Engineer: How can a small helical binder grip a site where aromatic rings sit among acidic and basic side chains? The target is low molecular weight phosphotyrosine protein phosphatase.

Target sequence: MTVENNLPKVSVLFVCLGNYCRSPMAHAVFQEEVRKQGLEHLFDTIDSAGTGHWHVGSTPDSRTMQTLHSHGVKFHHIGRKLRKIDFDQFDYIFGMDHSNIRNIEKVRPKDSKARVLLFGEYRSPGVQRIVDDPYYGGDQGFEICYQQLIDFSKNFLESLK

Starting minibinder: DEEELEEETKIFEKVSDEIFSRLEKLIDNAKFKSKEDKMHALHALFKLKEKMEDAFEEYKESQ

In silico complex, binder last:
């Protein structure tokens, strides 16, 4: 654990529509994977936000929390909206689907250095690139999201090594 | 041609933003039995906006 004090740390933001189902799950999964691999020292800030406002101030969807708990992941988060200052503070801003990317780009300042891309760009072969919105579906949709987000998290961490 | 498509894109975005801004305002001001019901309605509204945007992207790709 020898060189991290002199390396630039990375900040990562996960974004979906509401910061309620998908981006809180991505946040939790990624943070836990960083902890499991002992990679906390590579990261400055890991956070999540939504492009819409109506879940601001809420804890994540109970089905997100249930899915996380069933996999032994502890998590606490209060939903918030994506802000223009996030483009200065985060190196990576990950969307869950193409609509998220469009909405992130709409508010992106022209001189931003943040990398805006789908988290699913880090998918393993055979894993679906898009994390579909599970909001109106049943519990299975949340487990599918979890499995995707675990895969993307591991591959993204590998790409930083 | 590319100039026509750029003009159509600007019009689509402007009209879409105006329509959904007005619909959002109506939902925000409406009386719901619970905060959860209002959140369901707003989520549904913006899912509709996303689907309209997807349809317009398909149109552009067909040009």
């Amino acid at each position: 654990m020898t060189v991290e004090n002199n390396l630039p740390k990375v900040s990562v933001l996960f974004v979906c529509l509401g910061n309620y189902c998908r981006s809180p799950m991505a946040h939790a999964v990624f943070q836990e994977e960083v902890r499991k691999q002992g990679l906390e020292h590579l990261f400055d800030t890991i956070d999540s936000a939504g492009t819409g406002h109506w879940h601001v101030g809420s804890t994540p969807d109970s089905r997100t929390m249930q899915t996380l708990h069933s996999h032994g992941v502890k998590f606490h988060h209060i939903g918030r909206k994506l802000r223009k200052i996030d483009f200065d503070q985060f190196d990576y801003i990950f969307g869950m689907d193409h609509s998220n990317i469009r909405n992130i780009e709409k508010v992106r300042p022209k001189d931003s250095k943040a990398r805006v891309l789908l988290f699913g760009e880090y998918r393993s072969p055979g894993v679906q690139r898009i994390v579909d919105d599970p909001y109106y579906g049943g519990d299975q949709g949340f487990e599918i999201c979890y499995q995707q987000l675990i895969d993307f998290s591991k591959n993204f961490l590998e790409s930083l090594k | 041609d590319e100039e026509e498509l750029e003009e159509e894109t600007k019009i689509f975005e402007k009209v879409s933003d105006e329509i959904f801004s007005r619909l959002e305002k109506l939902i925000d001001n409406a009386k719901f039995k619970s905060k959860e019901d209002k959140m369901h309605a707003l989520h549904a509204l913006f899912k509709l906006k996303e689907k309209m945007e997807d349809a317009f992207e398909e149109y552009k790709e067909s040009q």

Analyst: It has to cover nonpolar surface without burying unpaired charges. All structures and outcomes here are computed predictions, not measurements.

Engineer: In binder helix 2, H43 packs against target L17, Y135 and Y136 and hydrogen-bonds to D133. What does the mutation H43W do?

Analyst: It ranks far worse than the start, with no reliable placement. The larger ring may not fit these surroundings.

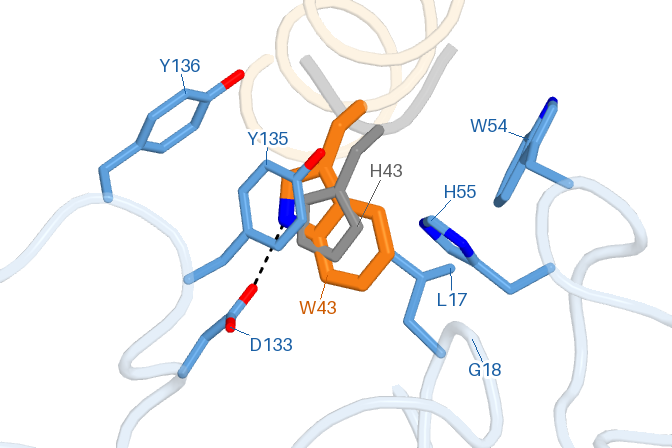
H43W is shown with the old side chain gray, the new one orange, and target residues including L17, D133 and Y135 blue. The close-ups each come from a single predicted structure, whose polar contacts are dashed; the discussion ignores those that don't recur across predictions.

Engineer: And H43F/F46M, which also changes the binder ring lying against target L17 and W54?

Analyst: Predicted binding is far weaker, and the pose is uncertain. Losing the histidine's hydrogen bond could matter, but neither mutation is isolated.

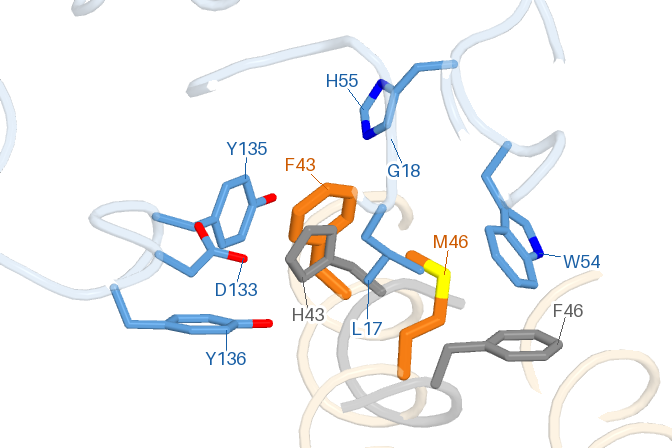
H43F/F46M is shown with target L17, W54, D133 and Y135.

Engineer: Binder E24, in helix 1, hydrogen-bonds to target H53, and binder H40, in helix 2, to target Y135 and Y136. What about E24Y/H40V?

Analyst: That ranks far worse, with no dependable complex. Either position's polar contacts may help hold this pose.

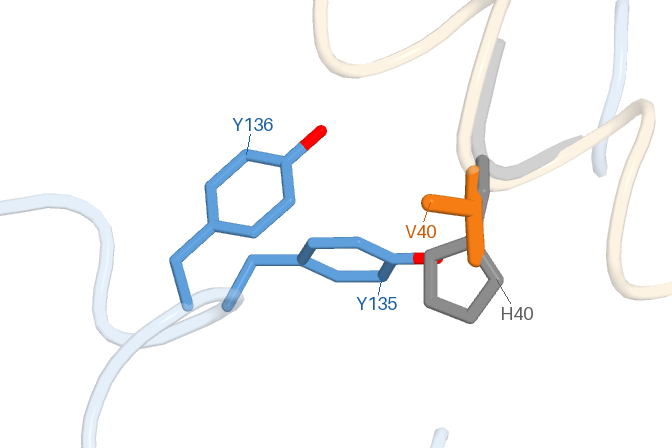
H40V is shown beside target Y135 and Y136.

Engineer: E50D shortens a helix 2 acid that rests on target S99, near the like-charged D97.

Analyst: The ranking is about the same. Binder D50 avoids target D97 and hydrogen-bonds to N103 and, through backbone, R102, apparently without net benefit.

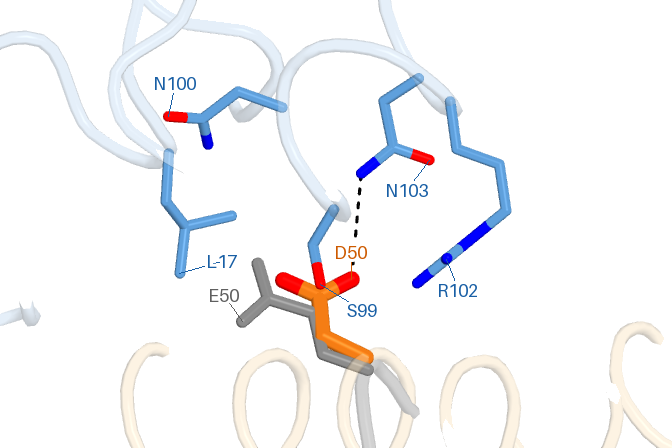
E50D is shown with target S99, R102 and N103.

Engineer: Binder M39 lies against target W54 and H55. How does M39F fare?

Analyst: Predicted binding is essentially unchanged. Phenylalanine covers the same two residues, so the ring seems to add little.

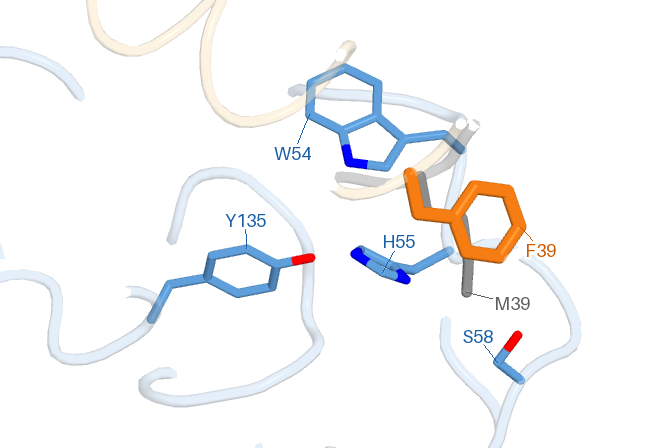
M39F is shown beside target W54 and H55.

Engineer: Binder K47 touches target L17 and forms a salt bridge with D133, near the positive R22. What about F46M/K47R?

Analyst: It ranks worse. Binder M46 still meets target L17 and W54, but binder R47 touches target D133 without the salt bridge, a plausible cost.

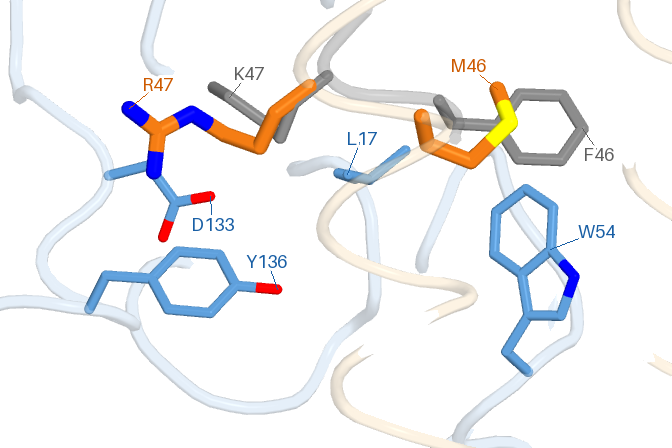
F46M/K47R is shown with target L17, W54 and D133.

Engineer: H40V/L42F/E50Y changes binder residues touching target Y135, W54 and S99, respectively. What happens?

Analyst: Predicted binding is far weaker. No trustworthy pose emerges, so lost hydrogen bonds and crowding are only possible explanations.

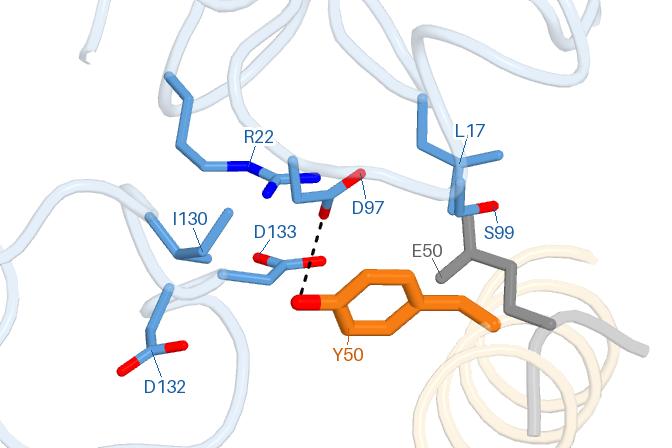
E50Y is shown among target R22, D97, S99 and D133.

Engineer: Binder D17 and E53 both form salt bridges with target K106, and E53 also with target R102. How does D17Q/E53Y do?

Analyst: It ranks far worse and cannot be placed reliably. Removing both acids probably costs the attraction to this basic patch.

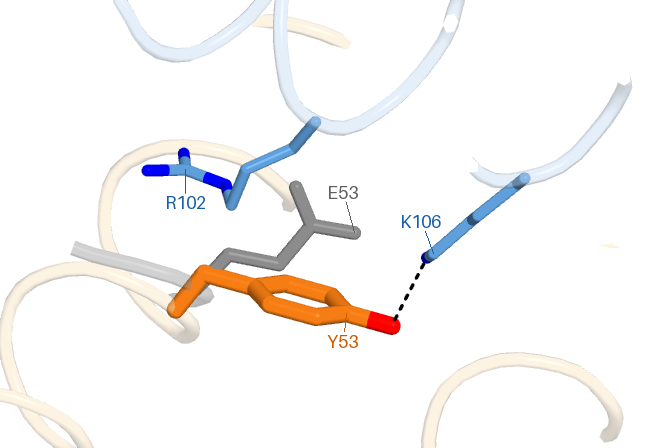
E53Y is shown beside target R102 and K106.

Engineer: K47Y/E50W puts rings where the binder meets target D133 and S99.

Analyst: This trial ranks far worse, with its geometry unresolved. The lost salt bridge or the added bulk could be responsible.

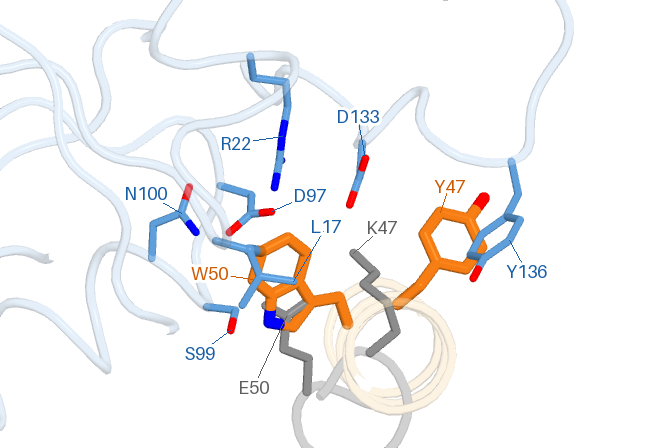
K47Y/E50W is shown with target R22, D97, S99 and D133.

Engineer: What about H43W/K47Y, replacing the binder's hydrogen bond donor and salt bridge partner for target D133?

Analyst: It ranks worse, though less severely than H43W alone. The binder shifts, spreading W43 over target L17, G18, W54, H55, Y135 and Y136, while binder Y47 meets target D133 and both tyrosines. Y47 may help accommodate tryptophan, but contact with target H53 disappears.

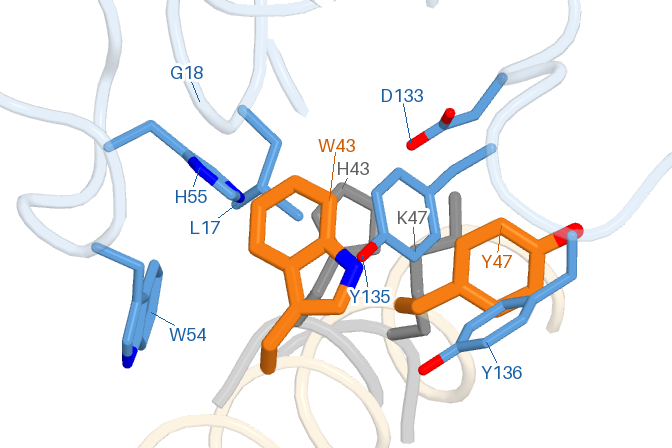
H43W/K47Y is shown with target W54, D133, Y135 and Y136.

Engineer: Binder K35 only grazes target S58. What does K35D/M39Q/K47R do, given that it also alters contacts with target W54, H55 and D133?

Analyst: Predicted binding is weaker, so the start remains the running best. Binder D35 has no lasting contact, and Q39 hydrogen-bonds to the backbone of target W54. Arginine again misses the salt bridge, which may contribute.

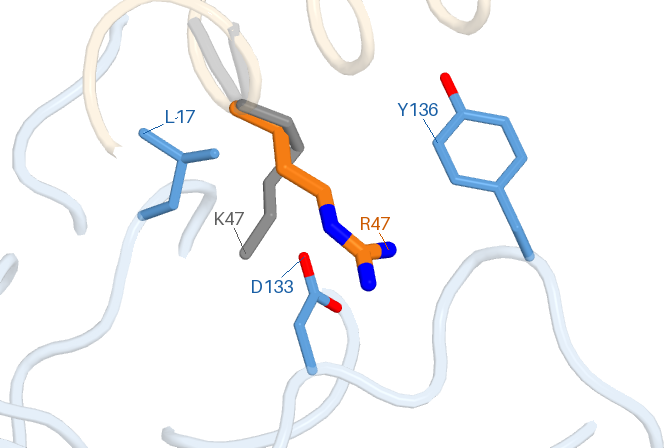
K47R is shown with target L17, D133 and Y136.

Engineer: In binder helix 1, E13 makes no consistent target contact. What about E13Y?

Analyst: It ranks better and becomes the running best. Y13 brushes target R102, and binder H43 gains packing against target W54, while binder E53 loses its bridge to target K106. These contacts do not clearly explain the gain.

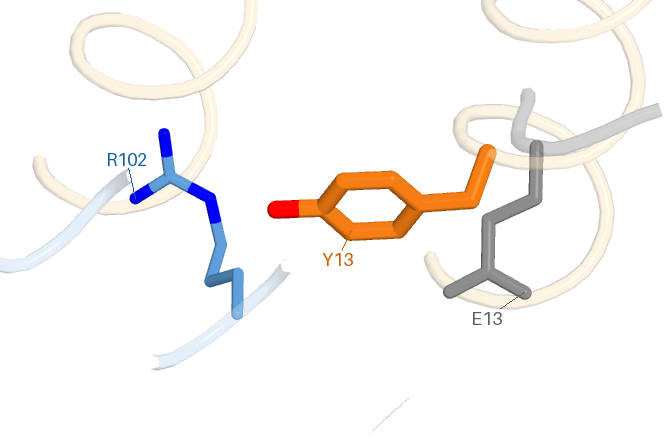
E13Y is shown beside target R102.

Engineer: Binder H43 now hydrogen-bonds to target W54, H55 and D133, while binder A44 and E50 touch target Y136 and S99. How does H43F/A44D/E50S compare?

Analyst: It ranks far worse. In a shifted pose, binder F43 packs among the target's aromatics, and D44 and S50 hydrogen-bond to target Y136 and S99. Binder positions 43 and 47 both lose contacts with target D133, which may outweigh that.

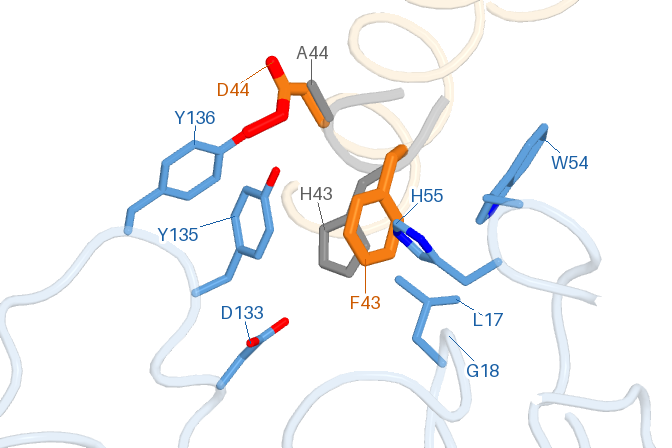
H43F/A44D is shown with target W54, D133, Y135 and Y136.

Engineer: Y13N/A44M/E53M replaces binder residues facing target R102, plus the alanine against target Y136.

Analyst: Predicted binding is far weaker, with no credible pose. Crowding at target Y136 or losing the salt bridge to R102 might explain it.

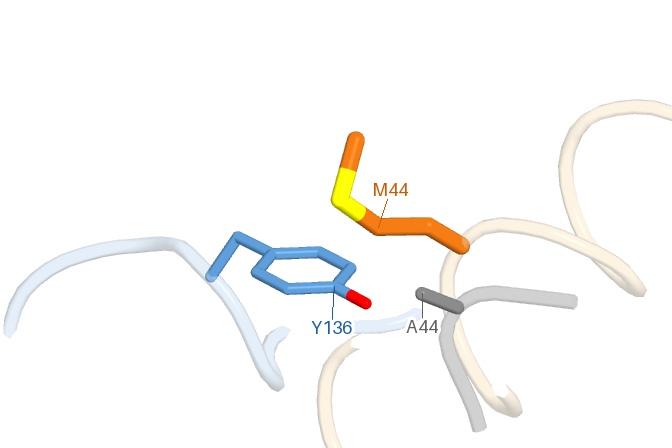
A44M is shown beside target Y136.

Engineer: Binder D28 skims target H53, and binder H40 hydrogen-bonds to target Y135. What about D28Q/H40Y?

Analyst: The pair ranks worse. Binder Q28 stays peripheral, while Y40 lies against target Y135 and Y136 but lacks the hydrogen bond to Y135, a possible cause.

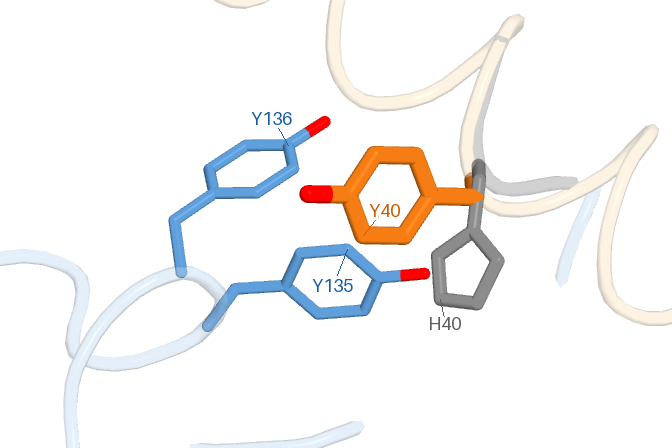
H40Y is shown beside target Y135 and Y136.

Engineer: Binder D54 bonds to target S99 and R102, and binder H43 and K47 engage target D133. What does H43F/K47F/D54N do?

Analyst: It ranks better, and all three mutations carry forward. The pose shifts: binder F43 nestles among target L17, W54, H55, Y135 and Y136, and binder F47 covers target D133 and both tyrosines. Binder N54 hydrogen-bonds to target D97 and the H98 backbone. Since H43F also appears in far worse designs, the gain probably depends on the combination.

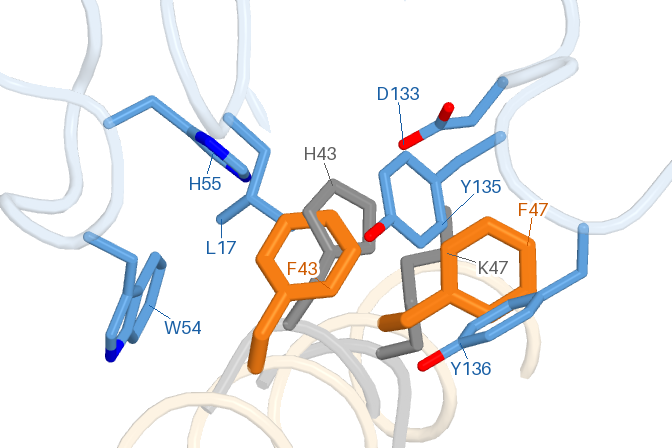
H43F/K47F is shown with target L17, W54, D133, Y135 and Y136.

Engineer: Binder Y13 now rests against target R102. How does Y13D fare?

Analyst: Predicted binding is weaker. D13 forms a salt bridge with target R102, but contacts with target Y135, I130 and the D133 backbone are lost elsewhere. The ring may support this pose better than a charge pair does.

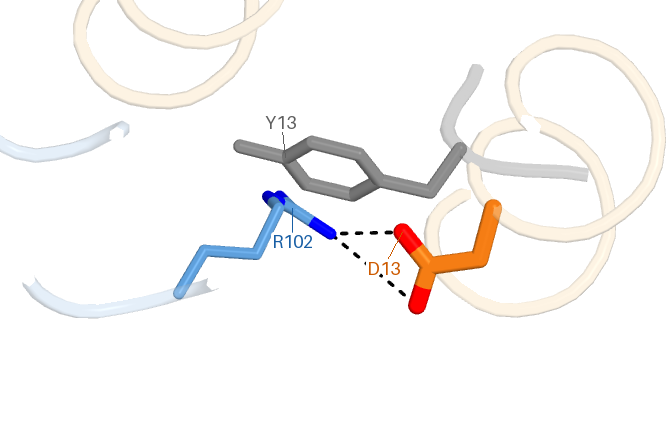
Y13D is shown beside target R102.

Engineer: Binder M39 touches target W54. Binder E50 now pairs with target R22 but sits near the acidic D97 and D133. What about M39K/E50S?

Analyst: That ranks better and becomes the running best. Binder K39 keeps the contact with target W54, while S50 only lightly meets target D97 and S99. Relief of acid repulsion is plausible, though neither mutation is tested alone.

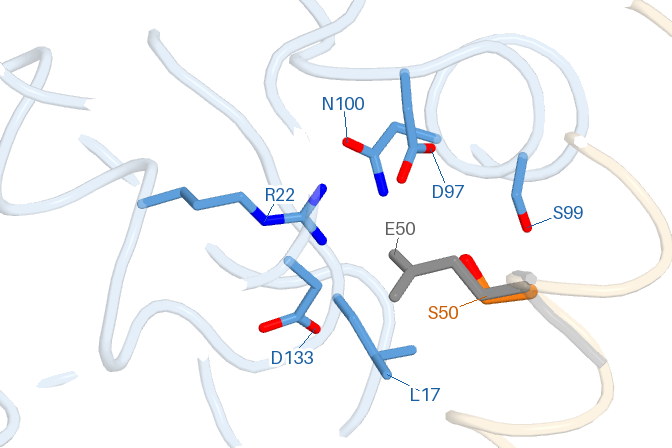
E50S is shown among target R22, D97, S99 and D133.

Engineer: And D28I, at a helix 1 position that now has no stable target contact?

Analyst: The ranking hardly moves, so the running best stays. Binder I28 also lacks a steady partner, which probably explains it, although binder F47 regains contact with target Y135.

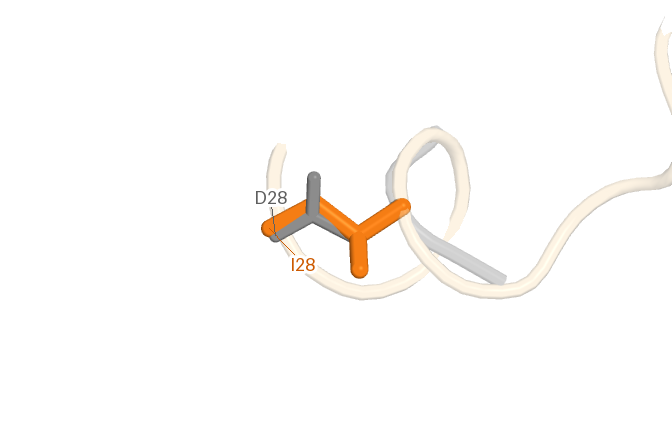
D28I is shown with no target residue close enough to draw.

Engineer: Which design is best overall?

Analyst: The one carrying E13Y/M39K/H43F/K47F/E50S/D54N. It ranks far better than the start and has a confidently predicted interface.

Its sequence: DEEELEEETKIFYKVSDEIFSRLEKLIDNAKFKSKEDKKHALFALFFLKSKMENAFEEYKESQ

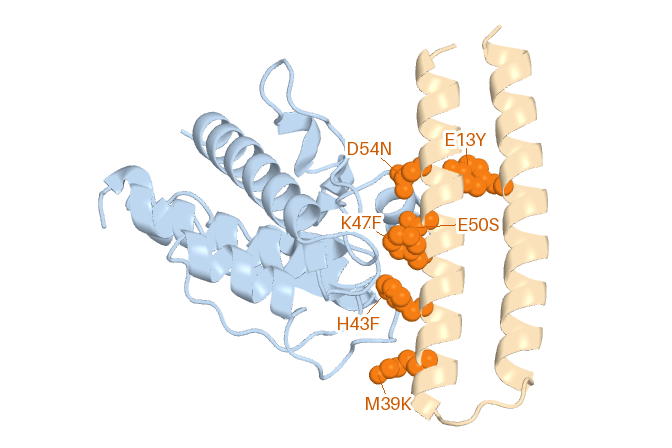
The final complex shows the target in pale blue and the binder in pale orange, with side chains that differ from the start as orange spheres.

Engineer: What does this target want from a binder?

Analyst: The predictions favor a nonpolar face on helix 2: binder F43 against target L17, W54, H55 and Y135, and binder F47 against target D133 and Y136. Binder K39, L42 and F46 cover target W54, and binder H40 meets target Y136.

Around that face, they favor acids at binder 17 and 53 for the basic patch of target R102 and K106, and tyrosine at binder 13 against R102. Near target D97, they favor neutral polar side chains, with a small serine at binder 50 and a hydrogen-bonding asparagine at 54. Several of these choices arrive together, so they are best treated as sets.

Designs rank worse with tryptophan at binder 43, aspartate at 13, or combinations that replace H40, enlarge A44, remove the acid at 53 or put arginine at 47. Phenylalanine at 43 is favored only in the shifted pose that comes with F47 and N54.